The target was the sulfurtransferase TusA: MSVEFSLSVDARKMNCPLPILKMKRAIDTLEIGQNLELIATDPGSVADVNAWCRQTKHELLSEKQEGIEYFFYVKKTH

The starting nanobody, numbered sequentially along the chain, was: QVQLQESGGGLVQAGGSLRLSCAASGSDLKTYRTGWYRQAPGKQRELLASITLDGSTKYADSVKDRFTISRDNAKNTVYLQINSLKPEDTAVYYCNSLGETSEGIRRPYWGQGTQVTVSS

Computed backbone of the complex, before any changes:
Amino acid sequence: MSVEFSLSVDARKMNCPLPILKMKRAIDTLEIGQNLELIATDPGSVADVNAWCRQTKHELLSEKQEGIEYFFYVKKTH
Amino acid sequence: QVQLQESGGGLVQAGGSLRLSCAASGSDLKTYRTGWYRQAPGKQRELLASITLDGSTKYADSVKDRFTISRDNAKNTVYLQINSLKPEDTAVYYCNSLGETSEGIRRPYWGQGTQVTVSS
Repeated sequence: MSVEFSLSVDARKMNCPLPILKMKRAIDTLEIGQNLELIATDPGSVADVNAWCRQTKHELLSEKQEGIEYFFYVKKTH
Repeated sequence: QVQLQESGGGLVQAGGSLRLSCAASGSDLKTYRTGWYRQAPGKQRELLASITLDGSTKYADSVKDRFTISRDNAKNTVYLQINSLKPEDTAVYYCNSLGETSEGIRRPYWGQGTQVTVSS
């Protein structure tokens, strides 16, 4: 089952904290309840996205890895 | 604005084949990834196949032996060849494309769908 999203953010070839900053700007353009896909290649993004979601209270719906690419699905909760 | 139009659906007997088309139109839009989905009555919409700009393809396990996705860049069209059709393949088939609206920011666009009905 794939997560449906309203926006896909390509943050590949970016090192921390750039993927988080790009995602933050993008999620600000969504309506509450909409989902965002974030794609990153920096392995540090796994910890960073998890921490960011805990701190902001946005919901991390799922994450997966395909090769060197990390995919995160985040719901805007507020 | 991207506009997607599906075609090629119809009524076909079990064991038959159809070629679905997803034609994209719109000015100055960069399409990153196009996928084919289907939704049967009472079921959730499921991803069947996708093709990216660089030509990479992915398939759902349920269809990987029977369905083939391809793209004709000259016609801005993505195809889904659906072979060895079964009654359980009956559904509305949709295409979806990710259109880039700014660098690395992409939004999904959906077509209206094309009905595929497989009779026994």

All structures and binding changes described here were computed predictions, not laboratory measurements.

## Mutant 1

The nanobody's CDR3 received Gly104 to Arg and Ile105 to Leu. Gly104 had made a backbone hydrogen bond with the target's Asp10, and Ile105 had rested against target Leu7, Val9 and Lys22.

The pair was predicted to improve binding and became the parent sequence. Arg104 kept the backbone bond, formed a salt bridge with Asp10, hydrogen-bonded to the backbone of target Asp10 and Arg12, and lay against Asp10 and Met14. Leu105 retained only Val9, and the binder's Glu103 lost its bond to Lys22. The long, positive arginine beside an acidic residue probably outweighed those losses, though it was not tested alone.

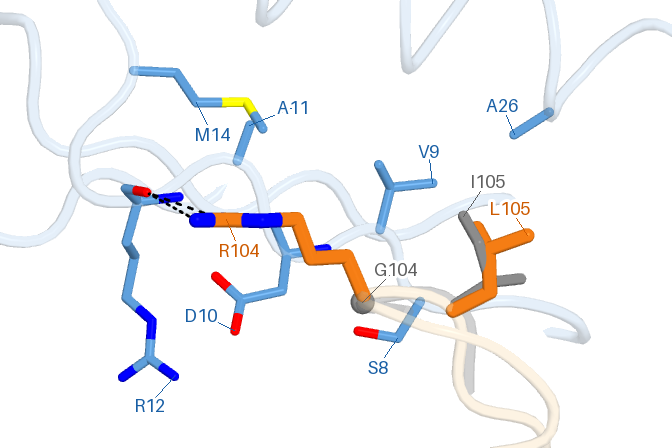
Gly104 to Arg and Ile105 to Leu near target Val9, Asp10 and Met14, with old side chains gray, new ones orange and target residues blue. Only one of the repeated predictions is pictured each time, with dashes for its possible hydrogen bonds; some don't hold up in repeat predictions, and the text doesn't count them.

## Mutant 2

Lys58 to Asp in CDR2 was combined with Arg106 to Ala. Lys58 had formed a salt bridge with target Glu66. Arg106 had paired backbones with target Ser8 and made a salt bridge to Asp10, while sitting near the target's similarly charged Arg12.

This mutant was predicted to be strongly deleterious, and no reliable complex emerged. Both salt-bridging side chains were gone, and Asp58 may have repelled Glu66.

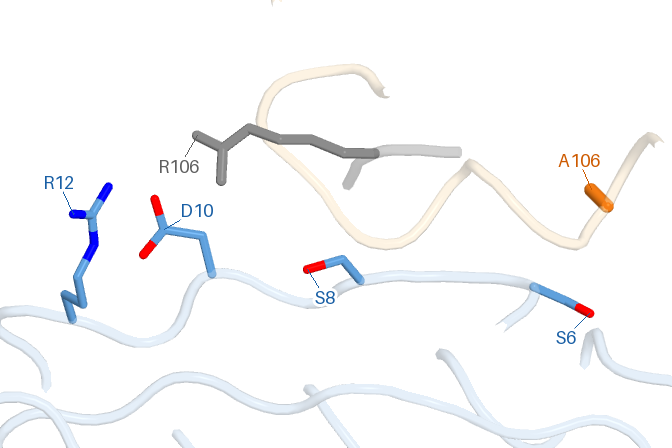
Arg106 to Ala, overlaid on the parent pose near target Ser8, Asp10 and Arg12.

## Mutant 3

Arg104 to Ser and Arg106 to Pro replaced both arginines that engaged the target's Asp10.

Binding was predicted to be severely impaired, with the docking left uncertain. Serine is short and uncharged, and proline lacks the amide hydrogen that backbone pairing with target Ser8 would probably need.

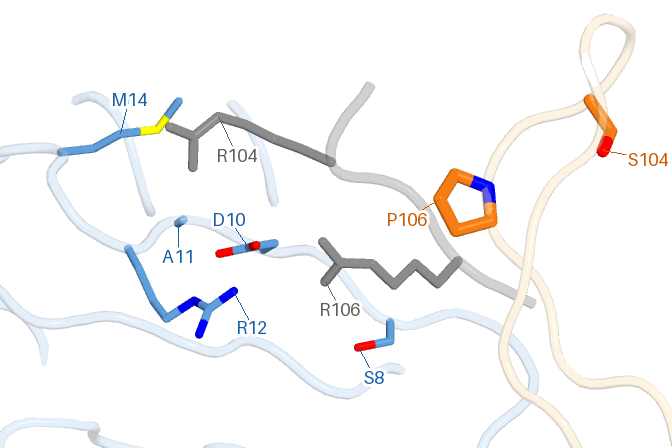
Arg104 to Ser and Arg106 to Pro, overlaid on the parent pose near target Ser8 and Asp10.

## Mutant 4

Tyr32 to Val changed a CDR1 residue that grazed target Arg12, while Arg106 to Asn changed the partner of target Ser8 and Asp10.

The prediction was very harmful, with no trustworthy binding mode. Asparagine could not keep the salt bridge, but valine might also have disturbed CDR1, so the cause remained unclear.

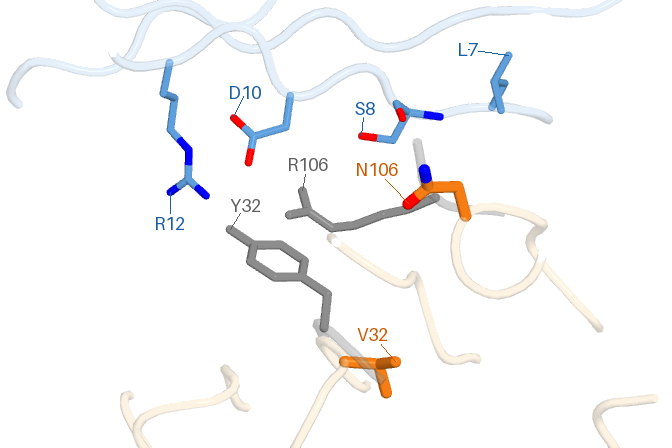
Arg106 to Asn and Tyr32 to Val, overlaid on the parent pose near target Asp10 and Arg12.

## Mutant 5

CDR3 took Gly99 to Arg, Thr101 to Ile, Arg106 to Ala and Pro108 to Thr. Gly99 and Thr101 had no stable contacts, Arg106 engaged target Ser8 and Asp10, and Pro108 leaned on target Ser6.

Together they were predicted to be beneficial, and all were carried forward. Thr108 hydrogen-bonded to the backbone of target Phe5 and paired backbones with Ser6. Ala106 kept the Ser8 bond, giving up the salt bridge but also the like charge near Arg12. Ile101 brushed target Leu7, Arg99 found no steady partner, and the binder's Arg33 lost its salt bridge to target Glu37.

Replacing proline frees a backbone amide, which plausibly extended the pairing along the target's strand. Arg106 was dispensable here, hinting that Asp58 had contributed to the loss in mutant 2.

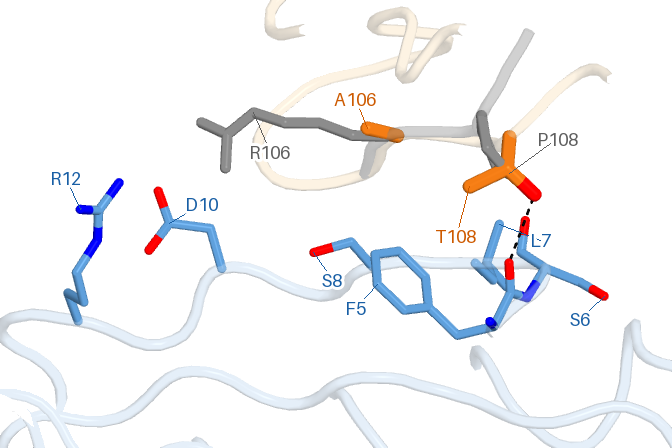
Arg106 to Ala and Pro108 to Thr beside target Phe5, Ser6 and Ser8.

## Mutant 6

The mutations were Leu98 to Tyr, Ile101 to Glu, Leu105 to Phe and Arg107 to Gln, all in CDR3. Leu98 had contacted target Phe5, and the others touched target Leu7, Ile101 only lightly. Leu105 now reached both Leu7 and Val9.

A large loss of binding was predicted, and the complex could not be placed reliably. Bulky rings and a new negative charge may have suited this hydrophobic patch poorly.

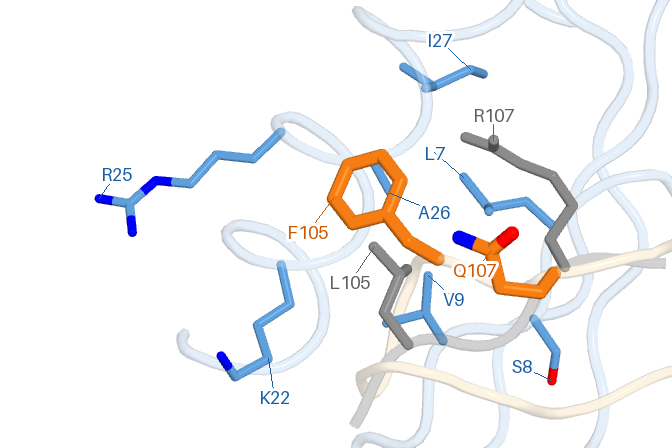
Leu105 to Phe and Arg107 to Gln, overlaid on the parent pose near target Leu7, Val9 and Ala26.

## Mutant 7

Arg33 to Trp in CDR1 accompanied Leu105 to Phe. Arg33 had only skimmed target Phe5, whereas Leu105 sat against target Leu7 and Val9.

These mutations were predicted to impair binding greatly, leaving no dependable pose. Phe105 had now appeared in two unfavorable mutants, suggesting limited room there, although tryptophan could also have been responsible.

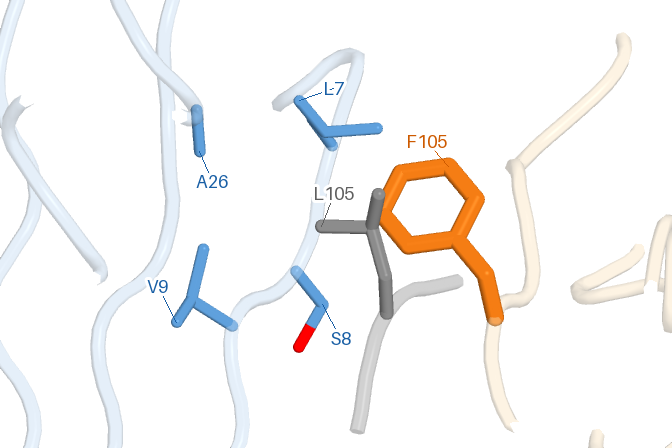
Leu105 to Phe, overlaid on the parent pose near target Leu7, Val9 and Ala26.

## Mutant 8

Arg33 to Met and Arg107 to Ile replaced residues that lay lightly against target Phe5 and more closely against target Leu7, respectively.

The result was predicted to be highly deleterious, and the orientation was unresolved. Arginine's aliphatic stem can cover a leucine while its tip stays solvated, which branched isoleucine may not have reproduced. The contacts did not settle which mutation mattered.

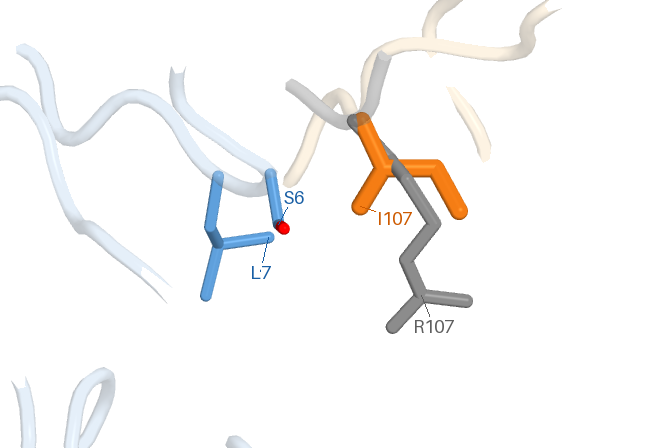
Arg107 to Ile, overlaid on the parent pose near target Ser6 and Leu7.

## Mutant 9

Thr34 to Asp in CDR1 and Leu53 to Arg in CDR2 altered positions with no persistent target contact.

They were predicted to be helpful, and both joined the parent sequence. Neither new residue made steady contact either, although the binder's framework Leu47 now met target Ser2. An indirect effect on loop shape was possible, but the contacts did not explain the gain.

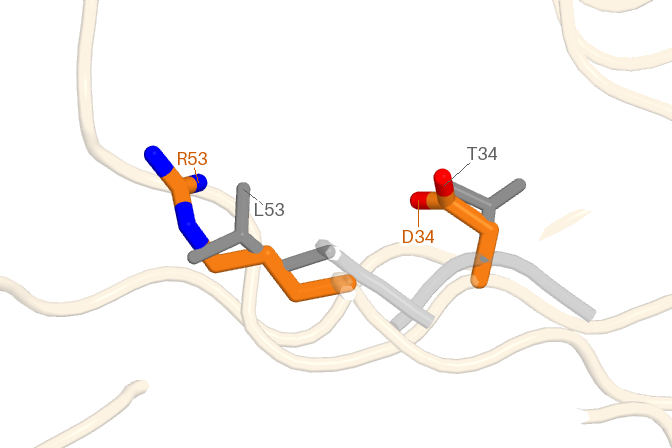
Thr34 to Asp and Leu53 to Arg, with no target residue close enough to draw.

## Mutant 10

This mutant carried Arg104 to Trp, Ala106 to Asn, Arg107 to Ala and Thr108 to Tyr. The old residues had run along the target from Met14 and Asp10, past Ser8 and Leu7, to Ser6 and Phe5.

The set was predicted to be very harmful and gave no credible complex. Losing the Asp10 salt bridge, the cover over Leu7 and the threonine hydroxyl together was probably too much.

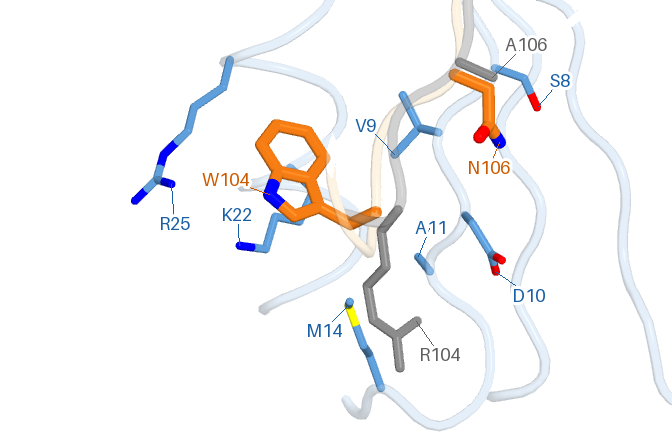
Arg104 to Trp and Ala106 to Asn near target Ser8, Asp10 and Met14.

## Mutant 11

Arg33 to Lys was paired with Ala106 to Pro. Arg33 had marginal contact with target Phe5 and Glu37, and Ala106 shared a backbone bond with target Ser8.

Predicted binding fell sharply, and the placement was again uncertain. Since lysine preserved the charge, proline interrupting the backbone pairing was the likelier cause, consistent with mutant 3.

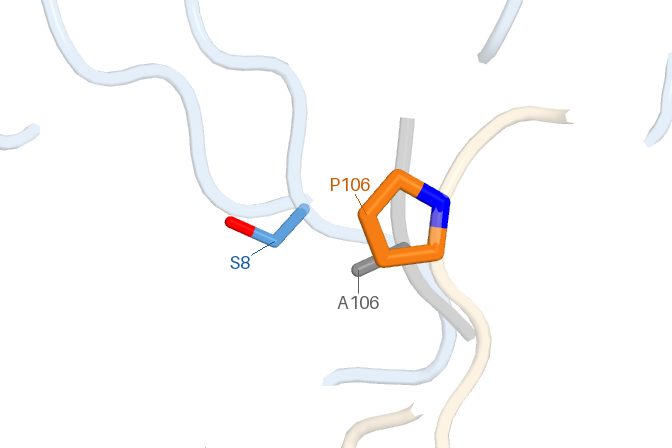
Ala106 to Pro, overlaid on the parent pose beside target Ser8.

## Mutant 12

Leu98 to Trp and Leu105 to Ala enlarged one side chain and shrank another. Leu98 had touched target Phe5 and Ser8, and Leu105 had touched Leu7.

The exchange was predicted to impair binding substantially. Trp98 spread from target Phe5 through Ser8, but Ala105 merely brushed Ser8. On the binder, Arg107 left Leu7, Thr108 lost its bond to Phe5, and Leu47 left Ser2. The indole may have crowded the paired strands while alanine left Leu7 uncovered.

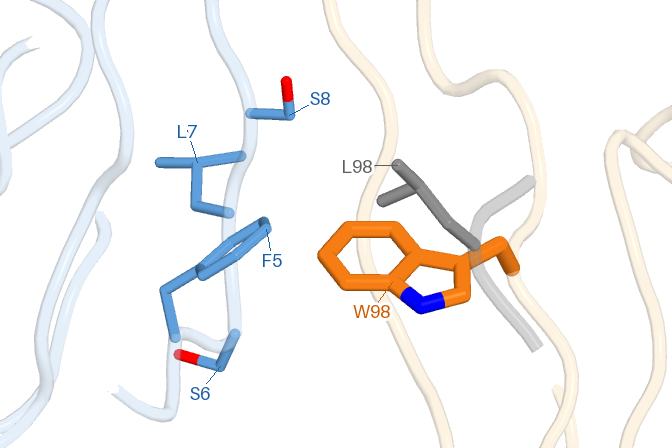
Leu98 to Trp beside target Phe5, Ser6, Leu7 and Ser8.

## Mutant 13

Leu98 to Phe changed the neighbor of target Phe5 and Ser8, and Arg104 to Lys changed the residue spanning target Asp10, Arg12 and Met14.

Though conservative, the pair was predicted to be strongly deleterious. The pose shifted and the binder's Leu47 lost Ser2, while Phe98 kept leucine's partners. Lys104 stayed backbone-bonded against Asp10 but lost the salt bridge, the additional hydrogen bonds and Met14. Charge alone apparently could not replace the branched guanidinium group.

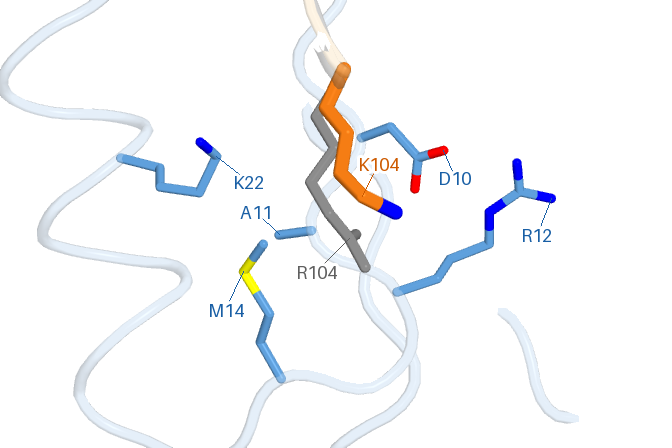
Arg104 to Lys near target Asp10, Arg12 and Met14.

## Mutant 14

Leu98 to Phe came with Leu105 to Tyr, replacing leucines that lay against target Phe5 and Ser8, and target Leu7, respectively.

The prediction was for severely impaired binding, without a convincing pose. Every aromatic tried at either position had accompanied a large loss, suggesting that leucine's smaller shape fitted better.

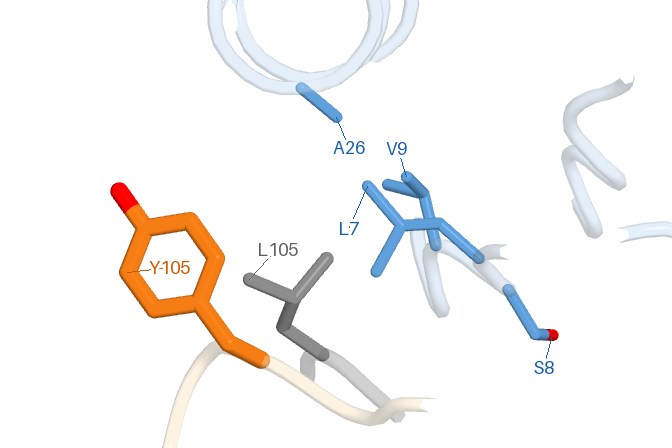
Leu105 to Tyr, overlaid on the parent pose near target Leu7, Val9 and Ala26.

## Mutant 15

Leu98 to Met and Arg104 to Ile altered the contact with target Phe5 and Ser8 and the network around target Asp10.

This combination was predicted to be markedly harmful. Met98 kept only Phe5. Ile104 retained the backbone bond and touched Asp10 and target Lys22, but could form no salt bridge. The binder's Leu105 regained Val9 and Leu47 lost Ser2. Nonpolar contact seemed a poor substitute for arginine's polar bonds.

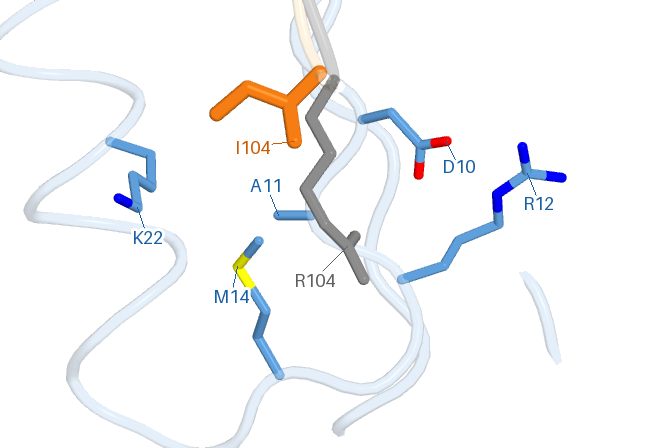
Arg104 to Ile near target Asp10, Met14 and Lys22.

## Mutant 16

Arg104 to Gln and Ala106 to Leu replaced the residues backbone-bonded to target Asp10 and Ser8.

A strongly deleterious effect was predicted. Both backbone bonds survived, Leu106 added contact with Ser8, and the binder's Leu105 again gained Val9 as Leu47 lost Ser2. Gln104 lacked the salt bridge, the additional hydrogen bonds and the Met14 contact, which probably explained much of the drop.

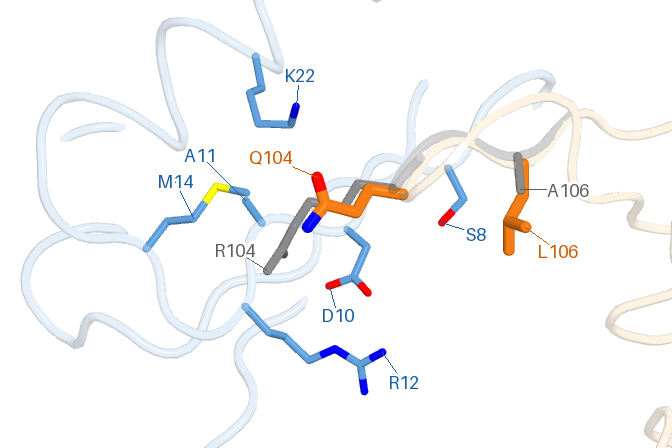
Arg104 to Gln and Ala106 to Leu near target Ser8, Asp10 and Met14.

## Mutant 17

Ala106 to Tyr and Thr108 to His changed residues that paired with target Ser8 and Ser6, with Thr108 also bonding to the Phe5 backbone.

They were predicted to impair binding considerably. Backbone pairing persisted, and the rings settled against Ser8 and Phe5. However, the hydrogen bond to Phe5 disappeared, and the binder's Trp110 left target Glu4. A small hydroxyl side chain may have suited position 108 better than a ring.

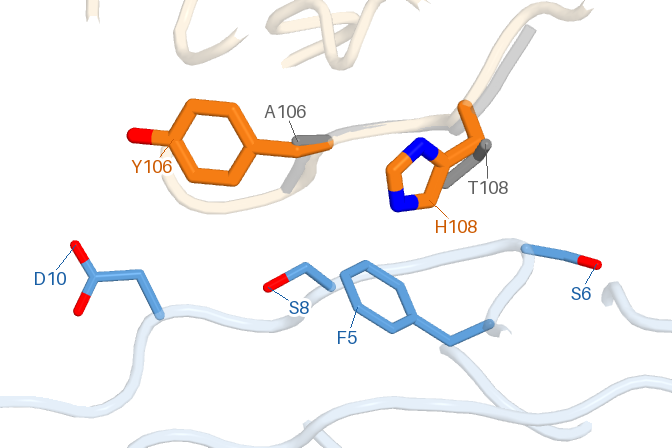
Ala106 to Tyr and Thr108 to His beside target Phe5, Ser6 and Ser8.

## Mutant 18

Leu105 to Met and Arg107 to Pro changed two residues resting on target Leu7.

The mutant was predicted to be very harmful. Both still touched Leu7, and Met105 reached the target's helical Ala26. The binder's Tyr32, Arg33 and Gln44 gained contacts with target Arg12, Glu37 and Met1, respectively, while Leu47 and Trp110 lost Ser2 and Glu4. Proline may have strained the strand, but the contacts offered no clear explanation.

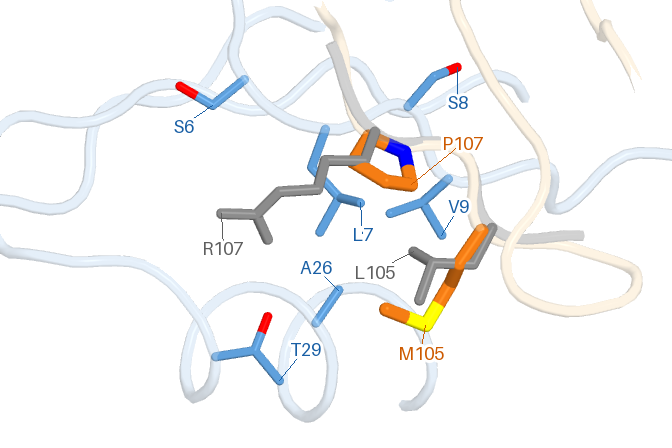
Leu105 to Met and Arg107 to Pro near target Leu7 and Ala26.

## What the predictions favored

The best design was mutant 9, which included the mutations from mutants 1 and 5. It had a confidently modelled interface and was predicted to bind far better than the starting nanobody.

Its sequence was: QVQLQESGGGLVQAGGSLRLSCAASGSDLKTYRDGWYRQAPGKQRELLASITRDGSTKYADSVKDRFTISRDNAKNTVYLQINSLKPEDTAVYYCNSLREISERLARTYWGQGTQVTVSS

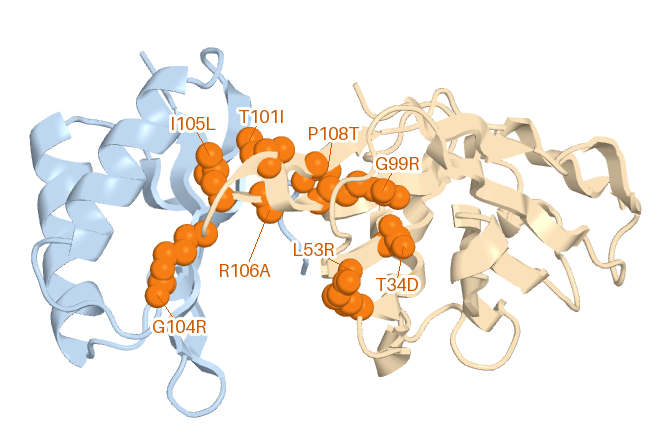
The final complex, with the target pale blue, the binder pale orange and the mutated side chains as orange spheres.

The predictions favored a CDR3 lying along the target's N-terminal strand, with binder positions 104, 106 and 108 pairing backbones with target Asp10, Ser8 and Ser6. Position 104 did best as arginine, engaging Asp10, the Arg12 backbone and Met14. Alanine sufficed at 106, and threonine at 108 added a bond to Phe5. Leu98 covered target Phe5, while Leu105 and Arg107 covered Leu7. In the framework, Arg45 formed a salt bridge with target Glu4, Trp110 rested against it, and Leu47 met Ser2.

The predictions disfavored replacing Arg104, even with lysine, placing proline at 106 through 108, and putting aromatic rings at 98, 105 or 108. Because every mutant combined mutations, these preferences remained inferences from recurring patterns.